Substitutions in a nanobody designed against a VOC domain-containing protein

The target was a VOC domain-containing protein with this sequence: MISHVFTGIQDFEKSFSFYSPLMTELGLVLKFKDAGKPWAGWMSADQPRPLFVIGKPYNGEAAQHGNGQMVALLAASRATVQRAYDAALAHGGTCEGPPGLRPQYHPNYYGAYFRDPDGNKLCVCCHHEEADAG

The starting nanobody, numbered sequentially along its chain, was: QVQLVESGGGVVQPGRSLRLSCAASGFTFSDYYMGWYRQAPGKQRELVASIFLAPDGTNYADSVKGRFTISRDNSKNTMYLQMNSLKPEDTAVYYCATDIWEFFGDKTYWGQGTQVTVSS

This is the structural model for those sequences.
């Protein structure tokens, strides 16, 4: 359905420092990193699409986040959602909603929300039912 | 100009080993993932193994897991495929490839291919 997502960023080294540990927690692999362009892209190790790509805007103007736009990334478990959220905040992200159930969406929706250093909104979520110890 | 050149193919008996090499030039080798693909006669080209940027790992098609090992040497701009316990089903032309991102999409560059024939 989706070939790739391109997320505009301004400071590549700062953005890469945010995305690299986030993508590691999500089990995504770094497909390319070219600091001279600049851009970097991640994928699932076993699927050729979609790609998640960061880079400076094509038209050369400053990167700007869009109001109402969000990319939601799948996590394998609720624990992964928590680790991804913690990684994002530790590396320059801003909280937009801590990890937790969102039953208004559906009973098993467990999600966290944050912005990258350029204000691009992201979600990390898991839809699976999990046995809970508490 | 991006160039990928495979070598190391040949004719071998089942159970034997081959090592393929892919020499790369025309791009910064260490900045991009590399992959091995194969195409048997009358079949579609299929991914065999992928190697990603450090510290990330590798991925294999189920049909070759445990038998094939992909590796890369960034100092030599060379990717390898060690193929052990070869089967007749592994008979194919083997291609190395890389995807280079270009804003409106990525472009896949292919080598010329090297023939691997496993015959009893």
């Amino acid at each position: 359905m989706i070939s790739h997502v391109f997320t505009g960023i301004q400071d590549f080294e700062k953005s890469f420092s945010f995305y690299s540990p986030l993508m590691t927690e999500l089990g995504l692999v770094l497909k390319f990193k070219d600091a001279g362009k600049p851009w970097a892209g991640w994928m699932s190790a076993d699927q050729p699409r979609p790609l998640f790509v960061i880079g400076k805007p094509y038209n050369g103007e400053a990167a700007q986040h869009g109001n109402g736009q969000m990319v939601a990334l799948l996590a394998a478990s609720r624990a992964t959602v928590q680790r991804a959220y913690d990684a994002a905040l530790a590396h320059g992200g801003t909280c937009e909603g801590p990890p937790g159930l969102r039953p208004q969406y559906h009973p098993n929706y467990y999600g966290a929300y944050f912005r990258d250093p350029d204000g691009n909104k992201l979600c990390v979520c898991c839809h699976h039912e999990e046995a809970d110890a508490g | 100009q991006v160039q990928l050149v495979e070598s190391g193919g040949g004719v071998v008996q089942p159970g034997r080993s081959l090592r393929l090499s892919c020499a790369a030039s025309g791009f910064t080798f260490s900045d991009y993932y590399m992959g091995w693909y194969r195409q048997a006669p009358g079949k579609q080209r299929e991914l065999v193994a992928s190697i990603f940027l450090a510290p990330d790992g590798t991925n294999y098609a189920d049909s070759v897991k445990g038998r094939f090992t992909i590796s890369r040497d960034n100092s030599k701009n060379t990717m390898y495929l060690q193929m052990n316990s070869l089967k007749p089903e592994d008979t194919a032309v083997y291609y190395c490839a890389t995807d280079i991102w270009e804003f409106f999409g990525d472009k896949t560059y292919w080598g010329q291919g090297t023939q691997v024939t496993v015959s009893s």

Every structure and every effect on binding described here was predicted by computation, and none was measured.

The first variant carried Leu53→Gln in CDR2. The leucine had rested against target Leu30, Phe32 and Lys33, with a main-chain hydrogen bond to Leu30. In the prediction, the variant came out far behind its parent, the starting design, and was dropped. It had no reliable placement on the target, so any explanation is an inference, but a polar amide was probably a poor partner for this largely hydrophobic patch.

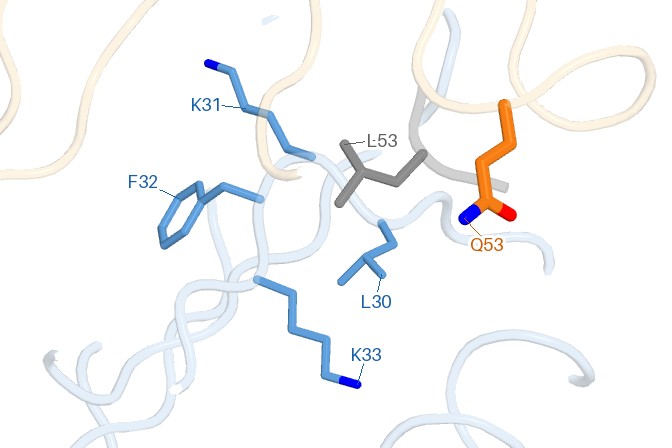
Leu53→Gln, laid onto the parent's pose, with the old side chain in gray, the new one in orange, and target Leu30, Lys31, Phe32 and Lys33 in blue. Dashes in these pictures mark polar contacts in a single prediction; the text follows the consensus of the predictions, so the two can differ.

Phe103→Asp replaced a CDR3 ring that had touched target Phe6, Trp39, Pro57 and Tyr58. This variant fell behind the parent. Asp103 reached only Tyr58, and in CDR2 the binder's Asp56 lost its hold on target Val29 and Leu30. A short, charged side chain presumably could not cover the aromatic surface as the ring had.

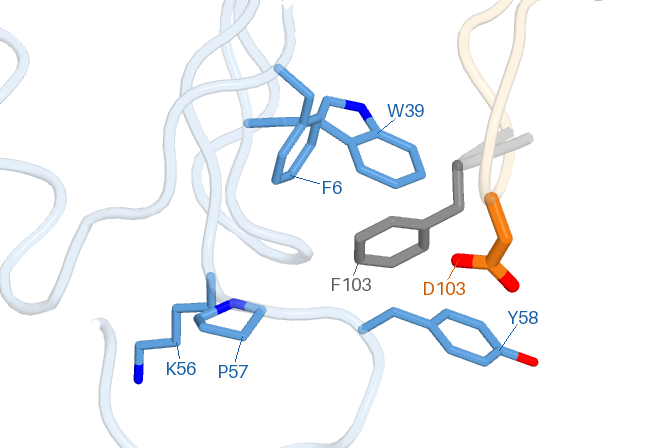
Phe103→Asp beside target Phe6, Trp39, Pro57 and Tyr58.

Phe52→Met and Asp99→Trp were made together. Phe52 had lain against target Val29, Met43 and Ala45, while Asp99 had formed a salt bridge with target Lys31. The pair came out far behind, and no dependable complex was predicted. Losing the ring, losing the charge pair or adding a bulky indole could each have been responsible.

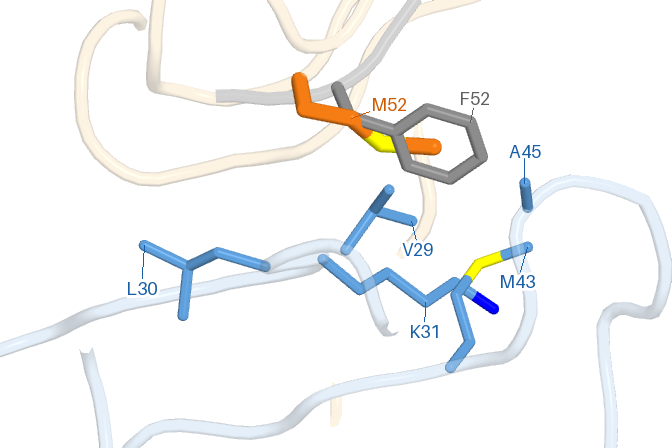
Phe52→Met near target Val29, Met43 and Ala45.

In CDR1, Tyr32→Arg altered a residue that had contacted target Phe32 and hydrogen-bonded to target Asp34. The prediction put this variant far behind the parent and left its position on the target uncertain. Although arginine could in principle pair with Asp34, the fit of the tyrosine ring against the target's phenylalanine seems to have mattered more.

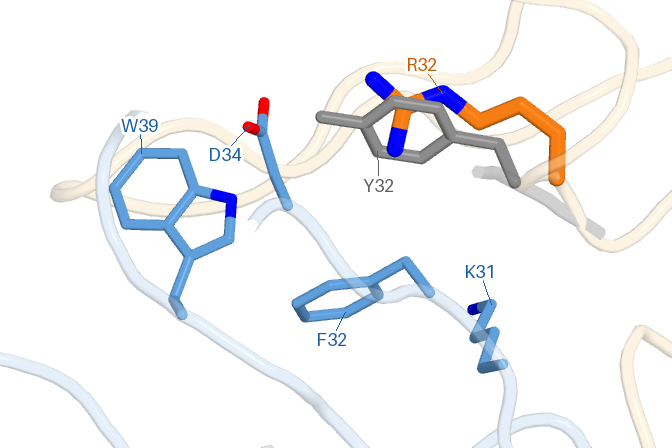
Tyr32→Arg with target Lys31, Phe32, Asp34 and Trp39.

Another variant combined Asn59→His with Trp101→Ser. Asn59 had touched target Ala45 and Asp46 and hydrogen-bonded to the Ala45 backbone, and Trp101 had nestled among target His4, Phe6, Phe32, Trp39, Leu51 and Val53. The combination came out behind. Ser101 made no lasting contact, and His59 touched target Val29 and Ala45 without the hydrogen bond. The nanobody also shifted, rearranging contacts in CDR1 and CDR2. Emptying the tryptophan's hydrophobic site was a plausible cause, though the effects of the substitutions could not be separated.

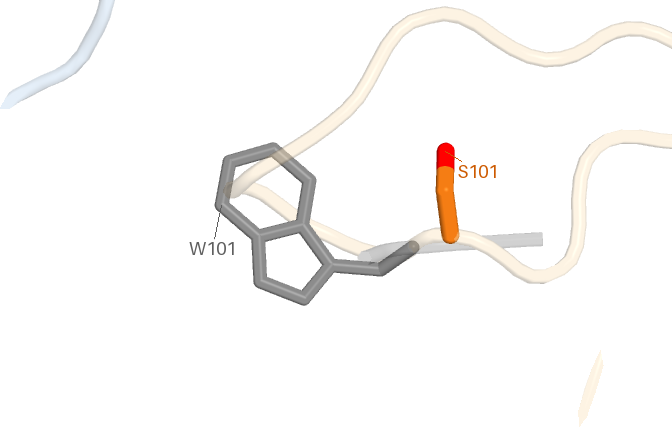
Trp101→Ser, with the parent laid onto the variant's pose.

Ala54→Asp changed a CDR2 residue that had made no consistent contact with the target. This variant came out far ahead in the prediction and became the parent. Asp54 lay against target Val29 and Leu30 and hydrogen-bonded to the Leu30 backbone, while the binder's Asp56 gave up its own contacts with those residues. Position 54 may have offered better geometry for engaging this stretch of target strand, since the exchange of contacts alone hardly explained so large a gain.

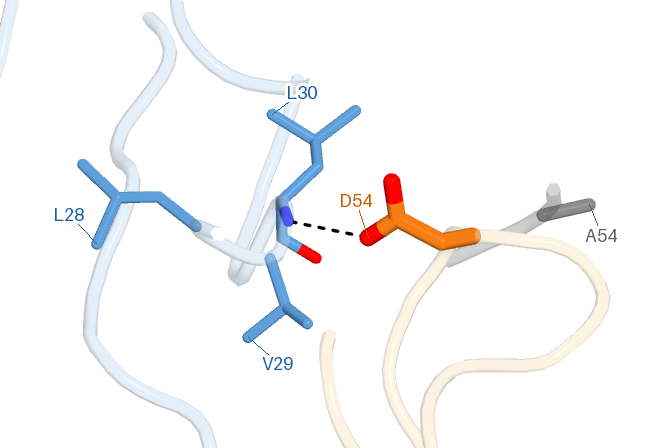
Ala54→Asp alongside target Leu28, Val29 and Leu30.

Asp106→Arg reversed the charge of a CDR3 residue that had formed salt bridges with target Lys31 and Arg49. The variant fell far behind the new parent and could not be placed with any certainty. Most likely, attraction to these basic side chains had given way to repulsion.

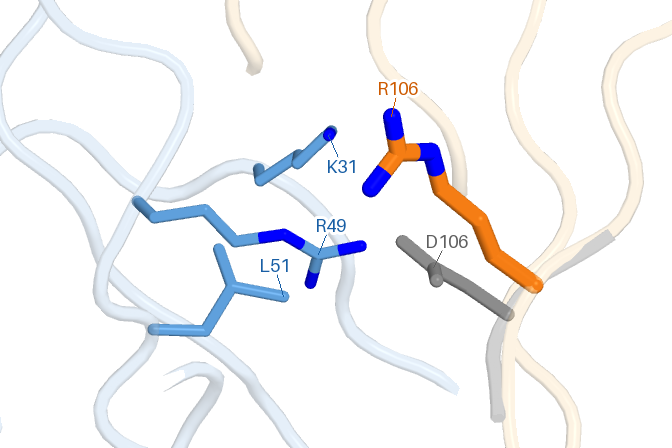
Asp106→Arg near target Lys31, Arg49 and Leu51.

Asp54→Leu exchanged the aspartate that had touched target Val29 and bonded to the Leu30 backbone. The result lay far behind the parent, with no trustworthy arrangement of the complex. A leucine side chain cannot form hydrogen bonds. With alanine also inferior here, the position appeared to need a polar partner for the target backbone, despite the hydrophobic side chains nearby.

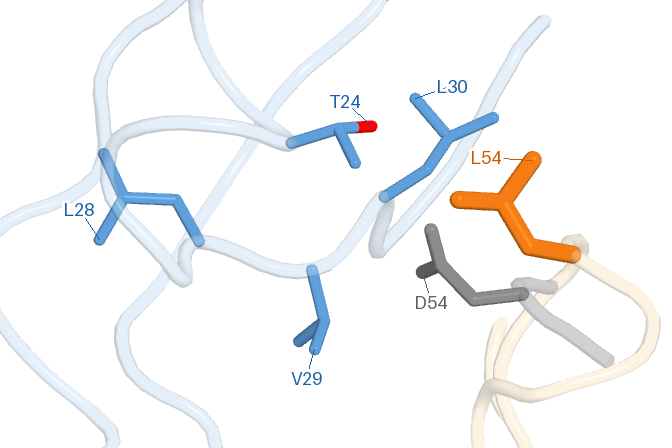
Asp54→Leu with target Thr24, Leu28, Val29 and Leu30.

Tyr33→Ala shortened a CDR1 residue that had leaned on target Lys31 and shared a main-chain hydrogen bond with it. The prediction placed this variant ahead, and it was carried forward as the parent. Ala33 preserved those interactions, although the binder's Tyr32 lost its hydrogen bond to target Asp34. The contacts did not account for the gain. One possibility is that the smaller residue eased crowding around the lysine.

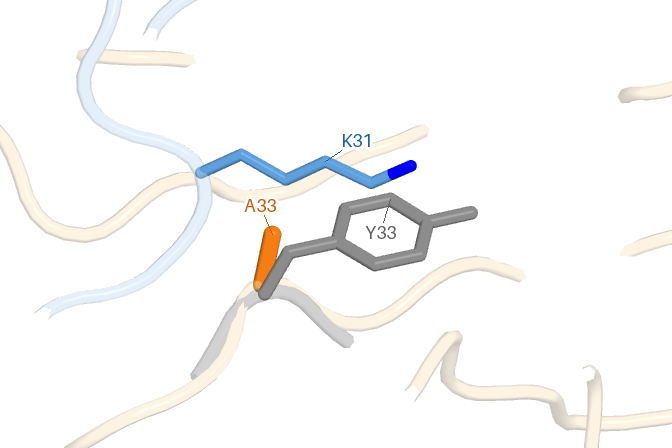
Tyr33→Ala next to target Lys31.

Phe52→Leu was then made alone, at the ring that had spanned target Val29, Met43 and Ala45. It came out far behind. Leu52 reached only Val29. The binder's Asp54 also lost its contact with Val29 and its bond to target Leu30, and binder Asn59 no longer rested against Ala45, although binder Tyr32 regained its bond to target Asp34. The phenyl ring thus seemed both to fill its own site and to steady the surrounding CDR2 contacts.

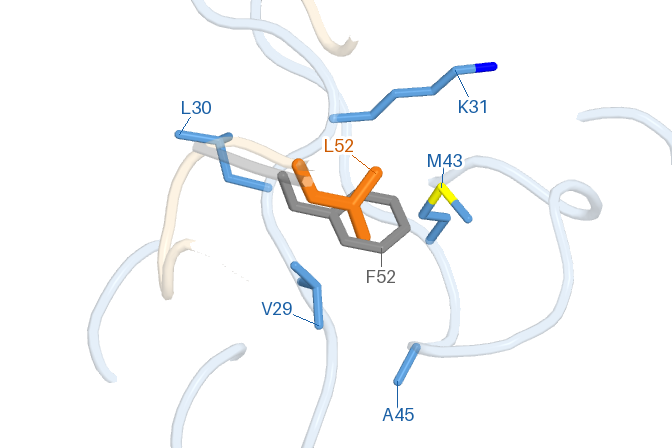
Phe52→Leu facing target Val29, Met43 and Ala45.

Asp31→Asn and Phe103→Tyr were introduced together. Asp31 had touched target Lys33 and shared a main-chain hydrogen bond with it, while lying near the like charge of target Asp34. Phe103 had sat against target Phe6, Trp39, Pro57 and Tyr58. This variant came out ahead, and both substitutions passed into the parent. The existing contacts survived, Asn31 now touched and hydrogen-bonded to Asp34, and Tyr103 added a hydrogen bond to the backbone of target Lys56. Relief of charge repulsion and a well-placed hydroxyl were both reasonable explanations, but neither was tested alone.

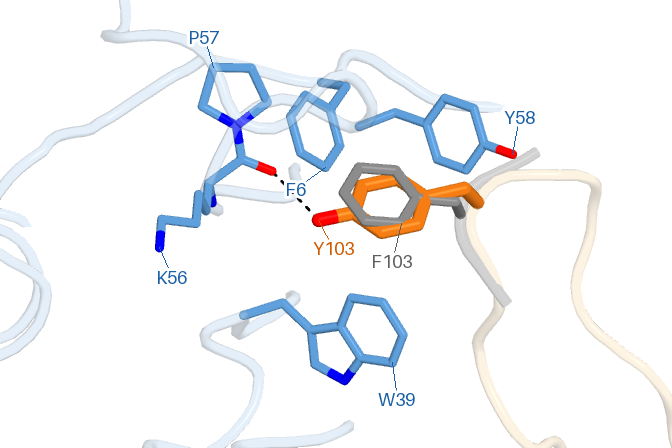
Phe103→Tyr among target Phe6, Trp39, Lys56, Pro57 and Tyr58.

Phe104→Leu replaced a CDR3 ring whose only partner had been target Tyr58. The variant came out about level with the parent, which was retained. Leu104 merely grazed Tyr58, suggesting that this contact added little to predicted binding.

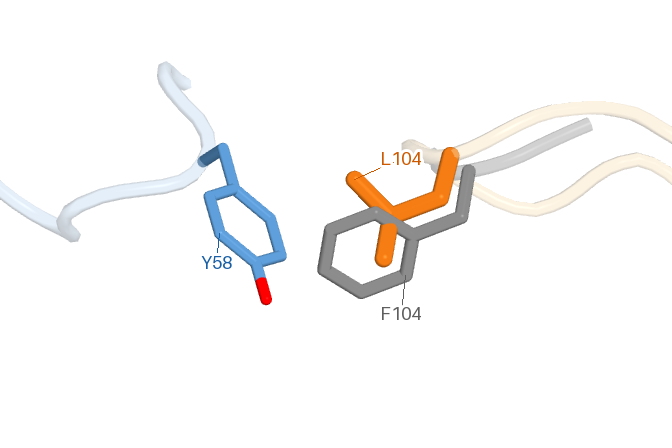
Phe104→Leu beside target Tyr58.

Phe52→Trp enlarged the ring that had contacted target Val29, Met43 and Ala45. In the prediction it fell far behind. Trp52 touched the same residues and binder Pro55 gained a contact with Val29, but binder Asn59 lost its hydrogen bond to the Ala45 backbone. These modest changes only partly explained the size of the loss. Taken with the leucine result, it suggested a site closely matched to the size and shape of phenylalanine.

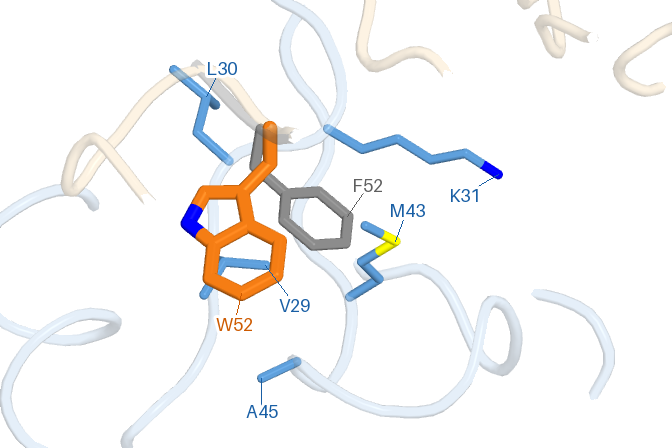
Phe52→Trp against target Val29, Met43 and Ala45.

Leu53→Ser was paired with Trp101→Val. The leucine had covered target Leu30, Phe32 and Lys33, and the tryptophan had occupied the site lined by target His4, Phe6, Phe32, Trp39, Leu51 and Val53. The variant came out far behind, without a credible placement on the target. Each substitution removed hydrophobic bulk from around target Phe32, and either or both could have caused the loss.

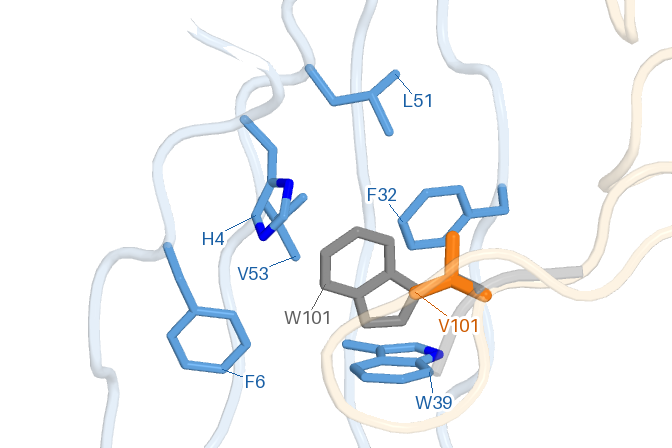
Trp101→Val with target His4, Phe6, Phe32, Trp39, Leu51 and Val53.

Phe104→Asn and Asp106→Ile together altered the ring beside target Tyr58 and the carboxylate that had bridged target Lys31 and Arg49. The prediction left this variant behind the parent. Asn104 had no persistent partner, and Ile106 traded the salt bridges for contact with target Leu51. Because position 104 had tolerated leucine, the missing charge was the likelier cause, although asparagine may have had its own cost.

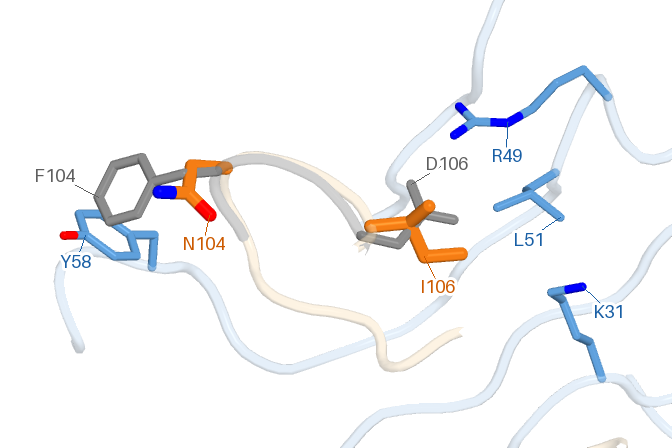
Asp106→Ile and Phe104→Asn near target Lys31, Arg49, Leu51 and Tyr58.

Asn31→Phe changed the residue that had touched target Lys33 and Asp34 and hydrogen-bonded to each. It came out roughly even with the parent and was not adopted. Phe31 kept the main-chain bond to Lys33 and lay against Asp34 without bonding to it. The asparagine's hydrogen bond to Asp34 therefore appeared replaceable, at least by contact from another uncharged side chain.

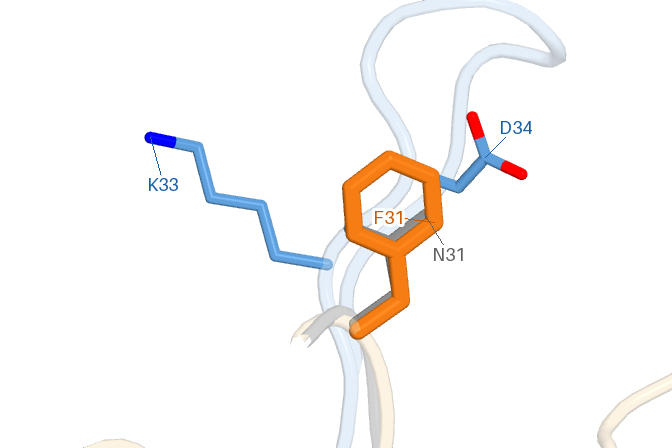
Asn31→Phe beside target Lys33 and Asp34.

The best design of the series carried Asp31→Asn, Tyr33→Ala, Ala54→Asp and Phe103→Tyr. It came out far ahead of the starting nanobody, and its interface was predicted with confidence. Its sequence was: QVQLVESGGGVVQPGRSLRLSCAASGFTFSNYAMGWYRQAPGKQRELVASIFLDPDGTNYADSVKGRFTISRDNSKNTMYLQMNSLKPEDTAVYYCATDIWEYFGDKTYWGQGTQVTVSS

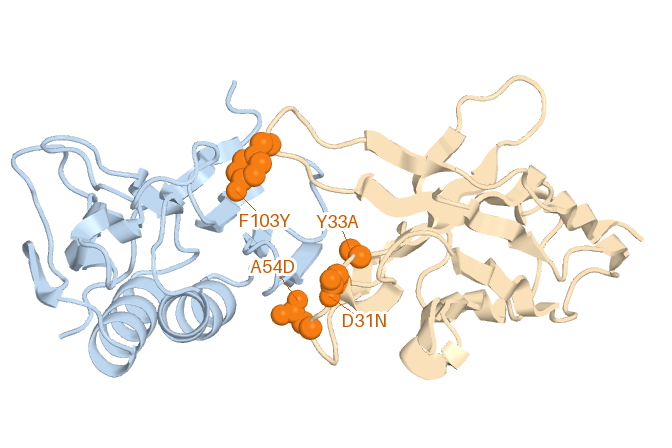
The whole final complex, with the target in pale blue, the nanobody in pale orange and the side chains that differ from the start as orange spheres.

Overall, the predictions favored a binder that followed the target strand from Val29 to Asp34, with main-chain hydrogen bonds from binder positions 31, 33 and 53 to target Lys33, Lys31 and Leu30, respectively. Along this strand CDR2 was especially demanding. The preferred binder residues were phenylalanine at 52, hydrophobic leucine at 53 and, at 54, an aspartate able to bond to the target backbone. In CDR1, tyrosine was favored over arginine at 32 and alanine over tyrosine at 33, while uncharged asparagine and phenylalanine served about equally at 31.

In CDR3, the favored design set large aromatic side chains at 101 and 103 against the surface around target Phe6 and Trp39. It also placed aspartates at 99 and 106 against target Lys31, the latter reaching target Arg49 as well. The evidence for binder Asp99 and Trp101, for the hydroxyl of Tyr103 and for Asn59 in CDR2 came only from modelled contacts and paired substitutions. Binder position 104 accepted leucine as readily as phenylalanine. The changes to avoid, according to the predictions, were a smaller or larger residue at 52, a polar one at 53, a hydrophobic one at 54, a positive charge at 32 or 106, an acid in place of the ring at 103 and, probably, a small side chain at 101.